# A nanobody against a phage-related protein from Mycobacteriaceae

The starting design was a nanobody that sat across a largely helical face of its target, a phage-related protein from Mycobacteriaceae, with CDR3 reaching the target's N-terminal strand.

Target sequence: MKQIAWAGRALEDLKGFPREIVQRAGYQLFLLQTGELPKGAKPMPRIGSGCLELVVNGNGTWFRLLVAPNVDADTIWVLHCFQKKTNQTAAGDIQLAQQRLRQIP

Starting design: DVQLVESGGGLVQPGGSLRLSCAASGRTFSSYDMGWFRQAPGKEREFIGAITSIGGRTYYAVSEKGRFTISRDNSKNTLYLQMNSLRPEDTAVYYCAALEIFIAPQPREFVEYWGQGTLVTVSS

Predicted structure:
Amino acid sequence: MKQIAWAGRALEDLKGFPREIVQRAGYQLFLLQTGELPKGAKPMPRIGSGCLELVVNGNGTWFRLLVAPNVDADTIWVLHCFQKKTNQTAAGDIQLAQQRLRQIP
Amino acid sequence: DVQLVESGGGLVQPGGSLRLSCAASGRTFSSYDMGWFRQAPGKEREFIGAITSIGGRTYYAVSEKGRFTISRDNSKNTLYLQMNSLRPEDTAVYYCAALEIFIAPQPREFVEYWGQGTLVTVSS
């Protein structure tokens, strides 16, 4: 199985979300580790080749994880975790994920 | 907070079976992914397996594949570990854990709450 690695403050940001959201996010990351694609995962080529947006919602709120599952054969990188006020990802979140992807060794 | 208390440990003969229980107190048991760990004398605490809160998916360490079954009953706030075909190598203190984030294999650093442990001894 691939391992999970966390860029920048991605882990700390995720831990700040409601408990139920944290658990749902973990489940989607587990699916990626098993080679499954989480329901509703969206390609995000503007961040980088093979990058995905994972959708984690609860009670009318929208949370997203931006991930790079194919940086190498053994690692899934979580680039950025955030809450958005609409169903659309802001340019600033994409730019942060791009920056963090470039910083992966 | 979540408090975790394991029970069901004891002495069992090789080839025998044992079911461990982990009683959880707290309103949020159903929202936690849960895991089992064990620590044999002189060894580091090792991950056995986990069960997700969403979907009830289970993951087992390769070394335990096929002999152990994890289940949960959210209505009773209880996690279970069924152990079959027990061997002397299974002698350890068994711990239940409430997980911050389930990642396979589960690093100990992502355990939010630990139980006190229950001793299982497999001997003739």

Numbering is sequential along each chain and follows no antibody scheme. However plausible, the structures and binding effects described here were computed, not measured.

In CDR1, Tyr32 and Asp33 met target Arg19 and Gln23. CDR2 covered target Arg24, Tyr27 and Phe30, and its Arg57 paired with target Glu36. CDR3 laid residues 101 to 104 against target Met1, Ile4, Trp6, Val22 and Phe30, while its Glu100 and Glu112 formed salt bridges with target Lys15 and Arg19.

## CDR3 and the hydrophobic patch

Leu99Ser + Phe102Trp was far less likely to bind than the start, by the model. Binder Leu99 had made a backbone hydrogen bond with target Gln23, and Phe102 had rested on target Phe30. The larger tryptophan may have fitted poorly, but the variant had no reliable pose in which to check.

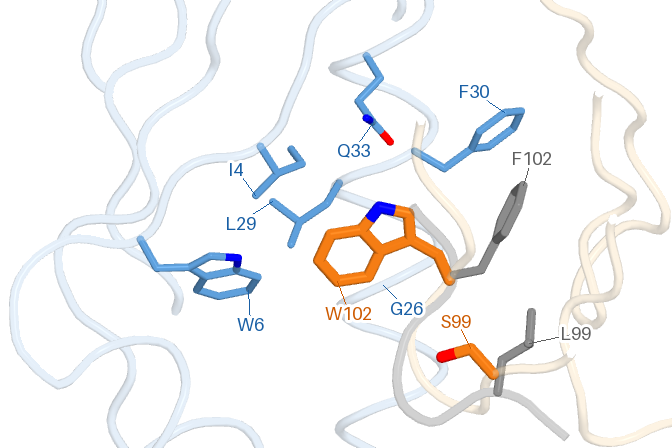
Phe102Trp and Leu99Ser with target Trp6, Leu29 and Phe30, showing old side chains in gray, new ones in orange and target residues in blue. The close-ups each come from a single predicted structure, whose polar contacts are dashed; the text counts only contacts that most of the models share.

Ile101Met + Glu109Arg was computed to be strongly favorable and became the working design. Ile101 had touched target Trp6 and Val22, and the longer, flexible methionine also reached Leu14 and Gly26. Arg109 only grazed target Trp6 and Leu11, where glutamate had made no lasting contact. Fuller packing at 101 seems the likelier cause, though the substitutions were not separated.

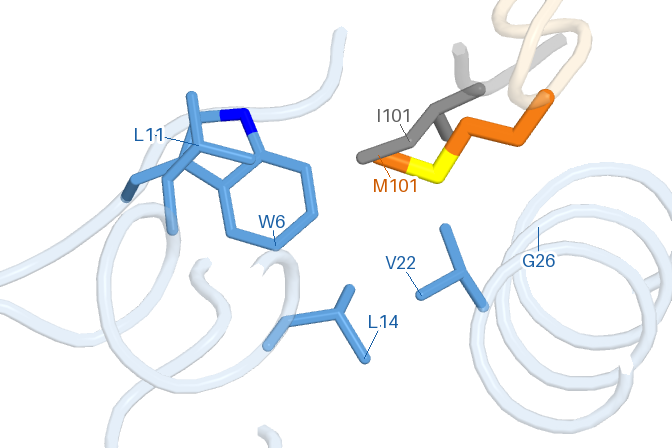
Ile101Met among target Trp6, Leu14, Val22 and Gly26.

Ile54Leu + Ile103Ser + Glu112Asn made binding much less likely in the model, and no dependable pose emerged. Ile54 had contacted target Gln23, Arg24 and Tyr27, Ile103 had covered target Ile4 and Leu29, and Glu112 had paired with target Arg19. A small, polar serine probably suited Ile4 and Leu29 poorly, although any of the three substitutions could have contributed.

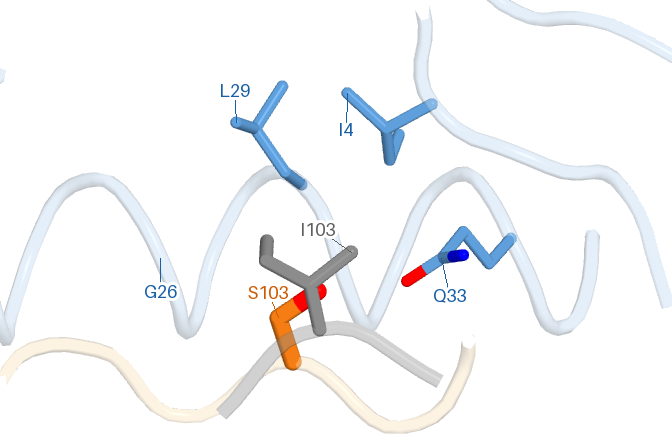
Ile103Ser beside target Ile4, Gly26 and Leu29.

## The N-terminal strand and the rim

Gly55Glu + Pro105Tyr + Glu112Leu was more likely to bind, by the model, and all three were carried forward. Glu55 lay against target Tyr27 and hydrogen-bonded to it, where glycine had scarcely reached. Unlike the detached proline, Tyr105 covered target Met1, Lys2 and Gln3 and bonded to the Met1 backbone. Binder Gln106 also gained a bond to the backbone of target Ile4. These gains apparently outweighed any cost of losing the salt bridge to target Arg19.

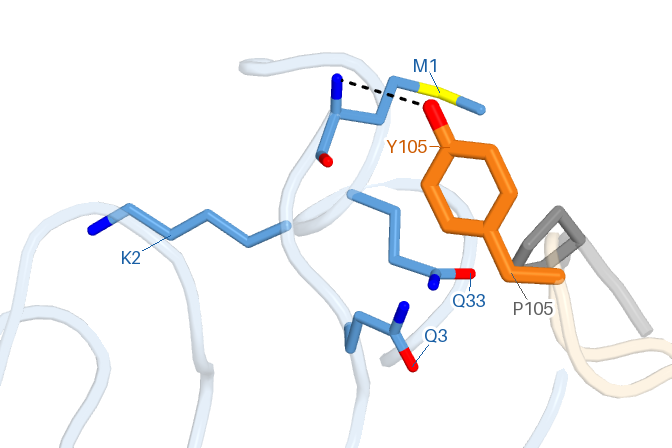
Pro105Tyr beside target Met1, Lys2 and Gln3.

Leu99Met + Tyr105Asp was computed to be favorable and entered the working design. Asp105 gave up tyrosine's contacts with target Met1 and Lys2, kept Gln3, and hydrogen-bonded to Gln33 and the Ile4 backbone. Met99 made no persistent contact, whereas leucine had by then formed a backbone bond with target Arg19. A short acceptor linking the target's strand and helix may explain the pair's advantage.

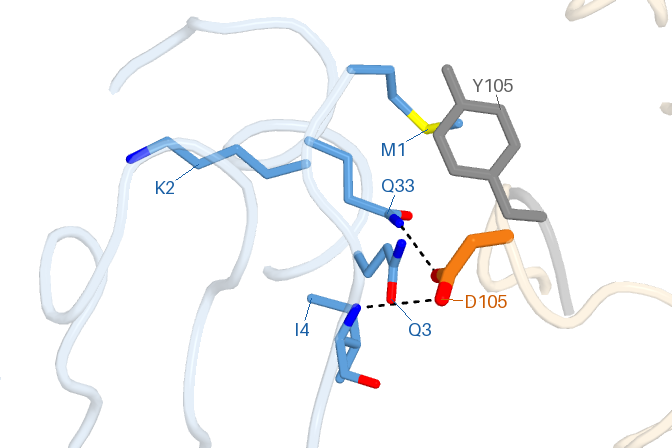
Tyr105Asp near target Gln3, Ile4 and Gln33.

Ser31Leu + Glu55Gln left the modelled likelihood of binding about the same and was not adopted. Leu31 kept a backbone bond with target Gln23 but lost serine's bond to Arg19. Gln55 stayed against target Tyr27 without hydrogen-bonding to it. Neither lost bond therefore seemed essential.

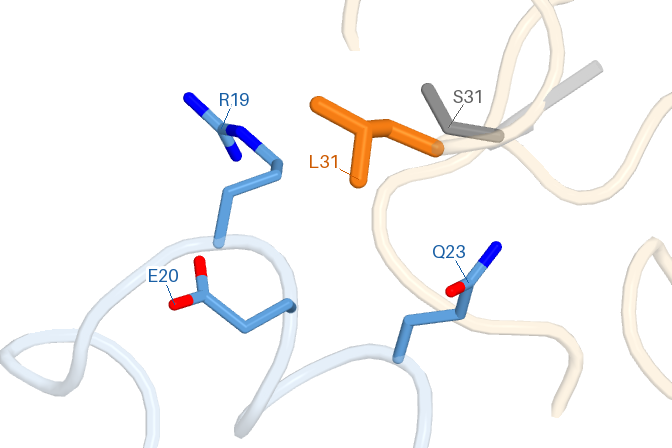
Ser31Leu near target Arg19, Glu20 and Gln23.

## The central helix and its neighboring strand

Ile54Leu + Arg57Lys + Met101Thr was computed to be strongly unfavorable. The nanobody moved to another surface. Thr101 met target Gly50 instead of the Trp6 patch, Lys57 brushed target Asn70 and Val71 instead of pairing with Glu36, and Leu54 lost touch with the target. The shorter, polar threonine may have anchored CDR3 poorly, but the shift obscured individual effects.

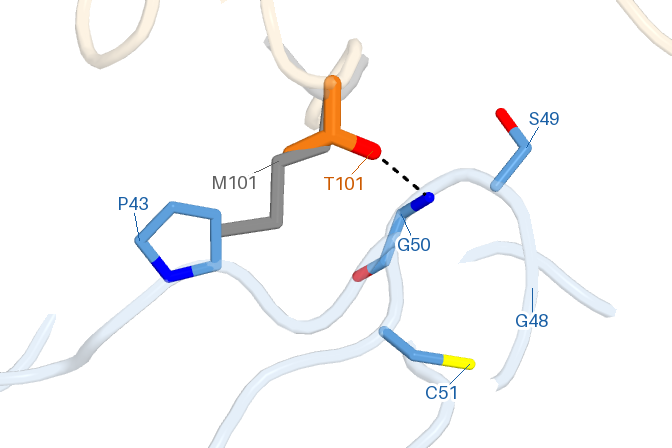
Met101Thr near target Ser49, Gly50 and Cys51, with the old binder laid onto the new pose.

With Ala104Gln + Asp105Met, the model found binding less likely. Gln104 retained alanine's contacts and added a bond to the backbone of target Phe30. Met105, however, touched only target Met1, forfeiting aspartate's bonds to Ile4 and Gln33, and binder Gln106 lost its own bond to Ile4. That polar network was probably worth more than the new contacts.

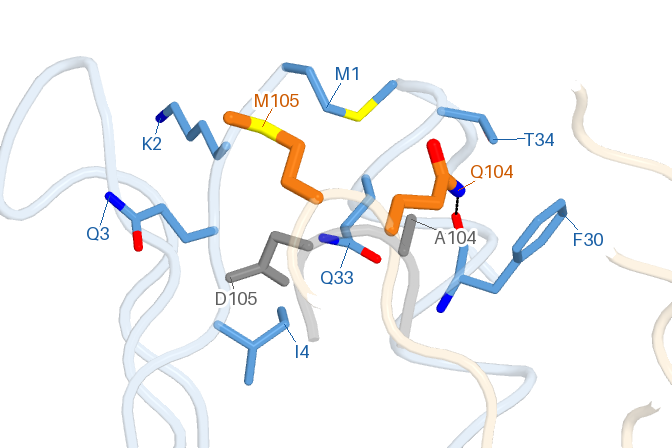
Ala104Gln and Asp105Met with target Met1, Ile4, Phe30 and Gln33.

Ala104Ser + Asp105Trp + Arg109Trp was far less likely to bind, by the model. Ser104 added a bond to target Gln33 but left Phe30. Trp105 bonded to the backbone of target Met1 in place of Ile4 and Gln33, and Trp109 lost arginine's glancing contacts. Removing the aspartate may again have contributed.

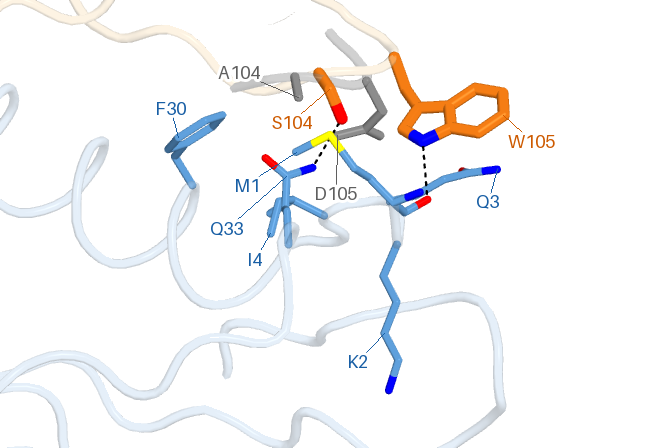
Asp105Trp and Ala104Ser with target Met1, Gln3, Phe30 and Gln33.

The computed effect of Asp33Lys + Ile103Leu was strongly unfavorable. Leu103 touched target Ile4 and Leu29 as isoleucine had, and Lys33 engaged target Gln23 more closely than aspartate, so these contacts did not explain the result. Elsewhere, binder Ser31, Thr52 and Ile54 lost contacts with target Arg19, Phe30 and Tyr27, respectively, hinting at a disturbed fit.

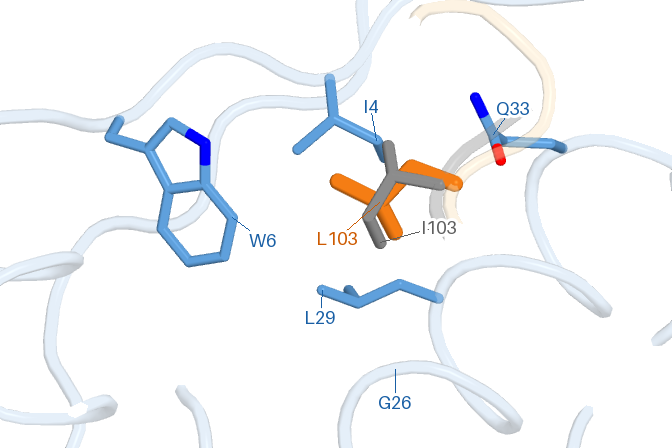
Ile103Leu among target Ile4, Trp6 and Leu29.

Phe102Val + Ile103Leu made predicted binding much less likely. Val102 only skimmed target Gly26 and Phe30, where the ring had rested on Phe30, while Leu103 kept isoleucine's partners. Binder Met101 lost target Leu14 and Val22, and binder Ala104 lost Phe30, suggesting that the whole hydrophobic segment had loosened.

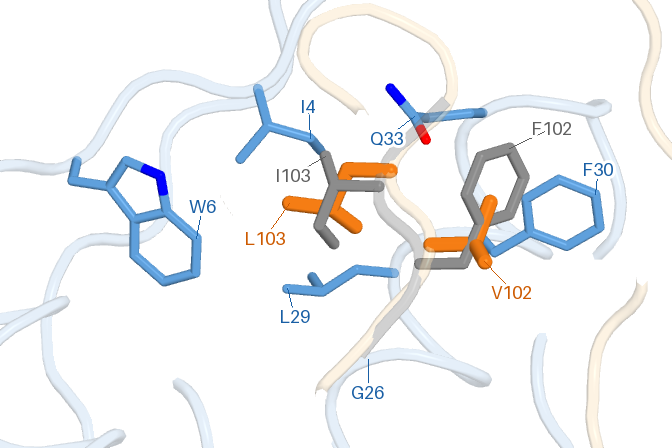
Ile103Leu and Phe102Val with target Ile4, Gly26, Leu29 and Phe30.

## CDR2 and target Tyr27

Thr52Trp + Gln106Met was computed to be unfavorable. Trp52 met target Tyr27 and Phe30 as threonine had, but binder Ile54 and Phe102 lost their respective contacts with those rings, perhaps through crowding. Met106 made neither of glutamine's hydrogen bonds, to target Trp6 and the Ile4 backbone.

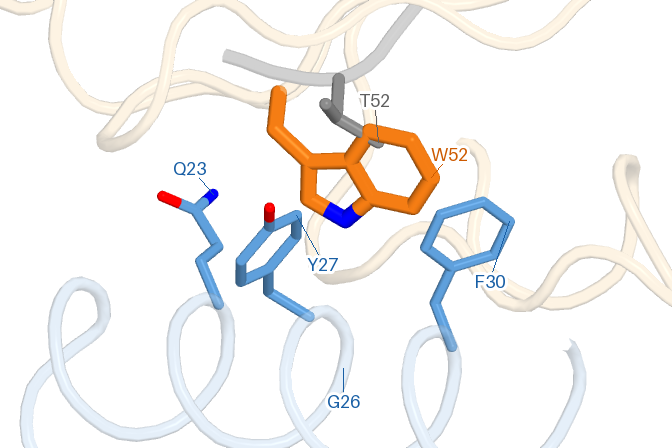
Thr52Trp beside target Gln23, Tyr27 and Phe30.

By the model, Thr52Ala + Arg57Met was less likely to bind. Ala52 no longer reached target Tyr27 or Phe30. The uncharged Met57 kept Tyr27 but lost Phe30 and the salt bridge to target Glu36. Both thinner packing and the missing charge pair could have mattered.

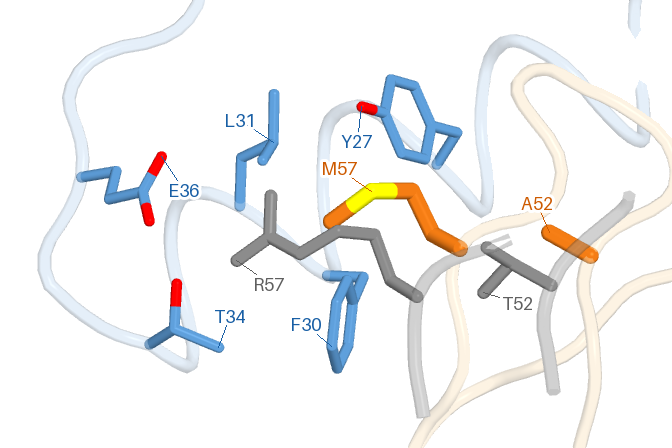
Arg57Met and Thr52Ala with target Tyr27, Phe30 and Glu36.

## Between target Trp6 and Phe30

Ile54Leu + Met101Tyr came out as strongly unfavorable in the computation and could not be placed with confidence. Ile54 had lain against target Arg24 and Tyr27, and Met101 among target Trp6, Leu14, Val22 and Gly26. A rigid ring may not fit there, although Leu54 also appeared only in variants that fared badly.

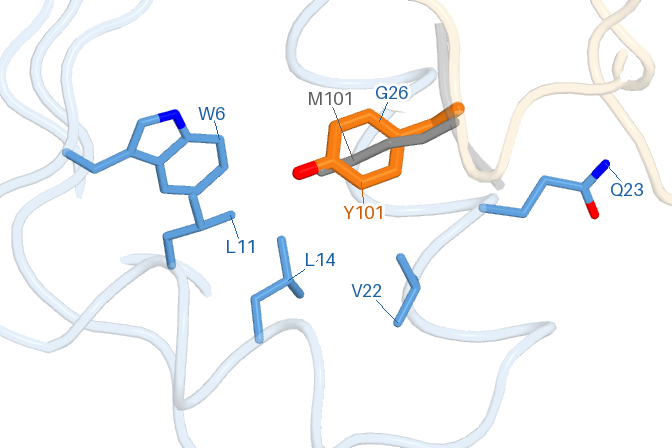
Met101Tyr with target Trp6, Leu14, Val22 and Gly26.

Ile54Val + Met99Phe + Met101Ile was computed to be roughly neutral, leaving the working design unchanged. Val54 kept target Tyr27 but lost Arg24, and Ile101 kept target Val22 and Gly26 but lost Trp6 and Leu14. New backbone bonds from Phe99 and binder Asp33 to target Gln23 may have compensated, as may a contact between binder Ile103 and target Trp6.

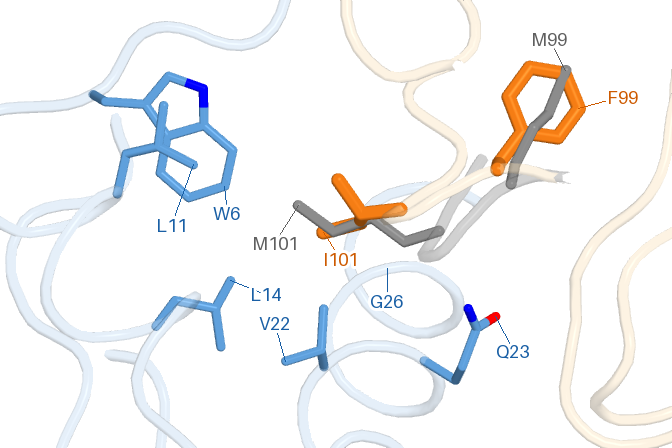
Met101Ile and Met99Phe with target Trp6, Val22, Gln23 and Gly26.

Phe102Tyr + Gln106Tyr + Arg109Met was much less likely to bind, according to the model, and gave no trustworthy pose. It added a hydroxyl to the ring that had met target Phe30, removed the glutamine that had bonded to target Ile4 and Trp6, and replaced a lightly engaged arginine. Which change mattered most remained unclear.

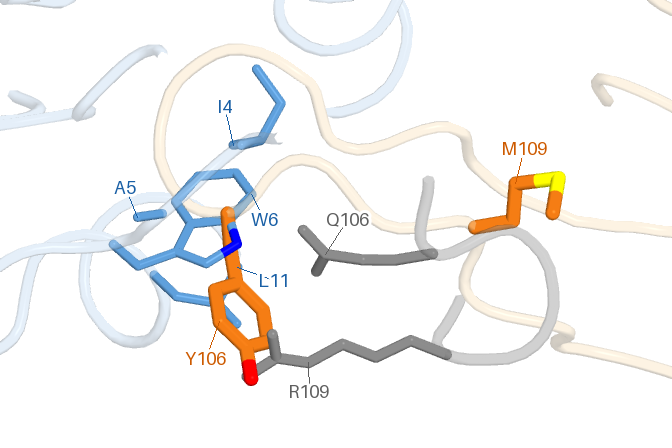
Gln106Tyr and Arg109Met near target Ile4, Trp6 and Leu11, with the variant laid onto the earlier design's pose.

Phe102Leu + Arg108Glu was about as likely to bind as the working design, by the model, and was not retained. Leu102 preserved the contact with target Phe30, suggesting that an aromatic ring was not required. Position 108 made no stable target contact with either charge.

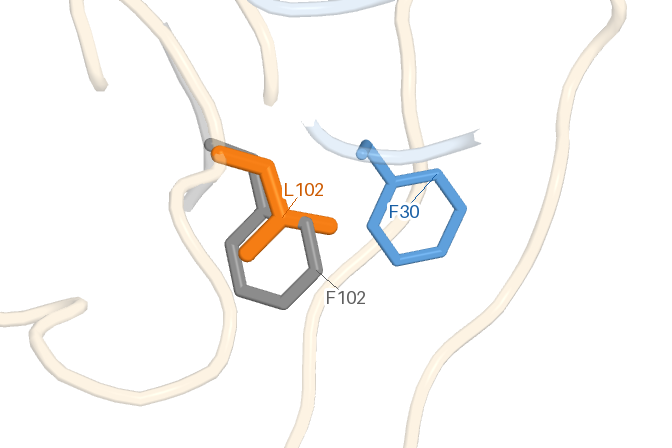
Phe102Leu beside target Phe30.

## The whole interface

The best design carried Gly55Glu + Leu99Met + Ile101Met + Pro105Asp + Glu109Arg + Glu112Leu. Its interface was confidently predicted, and by the model it was far more likely to bind than the start.

Final design: DVQLVESGGGLVQPGGSLRLSCAASGRTFSSYDMGWFRQAPGKEREFIGAITSIEGRTYYAVSEKGRFTISRDNSKNTLYLQMNSLRPEDTAVYYCAAMEMFIADQPRRFVLYWGQGTLVTVSS

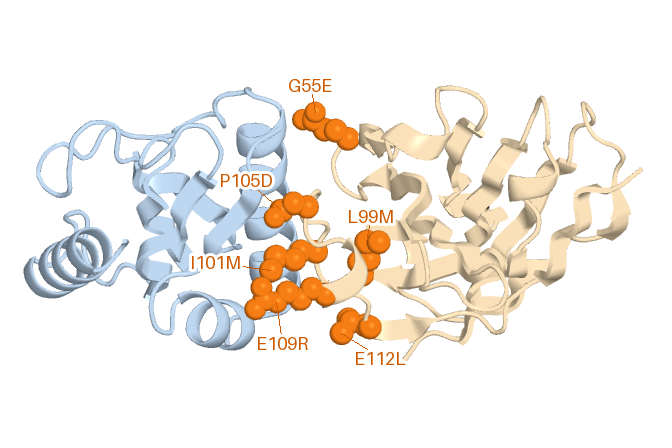
The final complex, with the target in pale blue, the binder in pale orange and side chains that differ from the start as orange spheres.

The predictions favored a hydrophobic CDR3 core flanked by polar contacts. That meant methionine at 101 for target Trp6, Leu14 and Val22 (isoleucine was tolerated in one combination), phenylalanine or leucine at 102 for target Phe30, and isoleucine at 103 for target Ile4 and Leu29. Beyond a small Ala104, they favored Asp105 and Gln106 hydrogen-bonding to the target's strand. In CDR2, they favored compact, β-branched residues at 52 and 54 against target Tyr27, with Arg57 facing target Glu36.

Because substitutions always came in groups, the cautions are inferences. The predictions disfavored threonine or tyrosine at 101, valine or larger aromatics at 102, leucine at 54, lysine at 33, replacing Ile103 even with leucine, and trading the polar pair at 105 and 106 for bulkier, more hydrophobic side chains.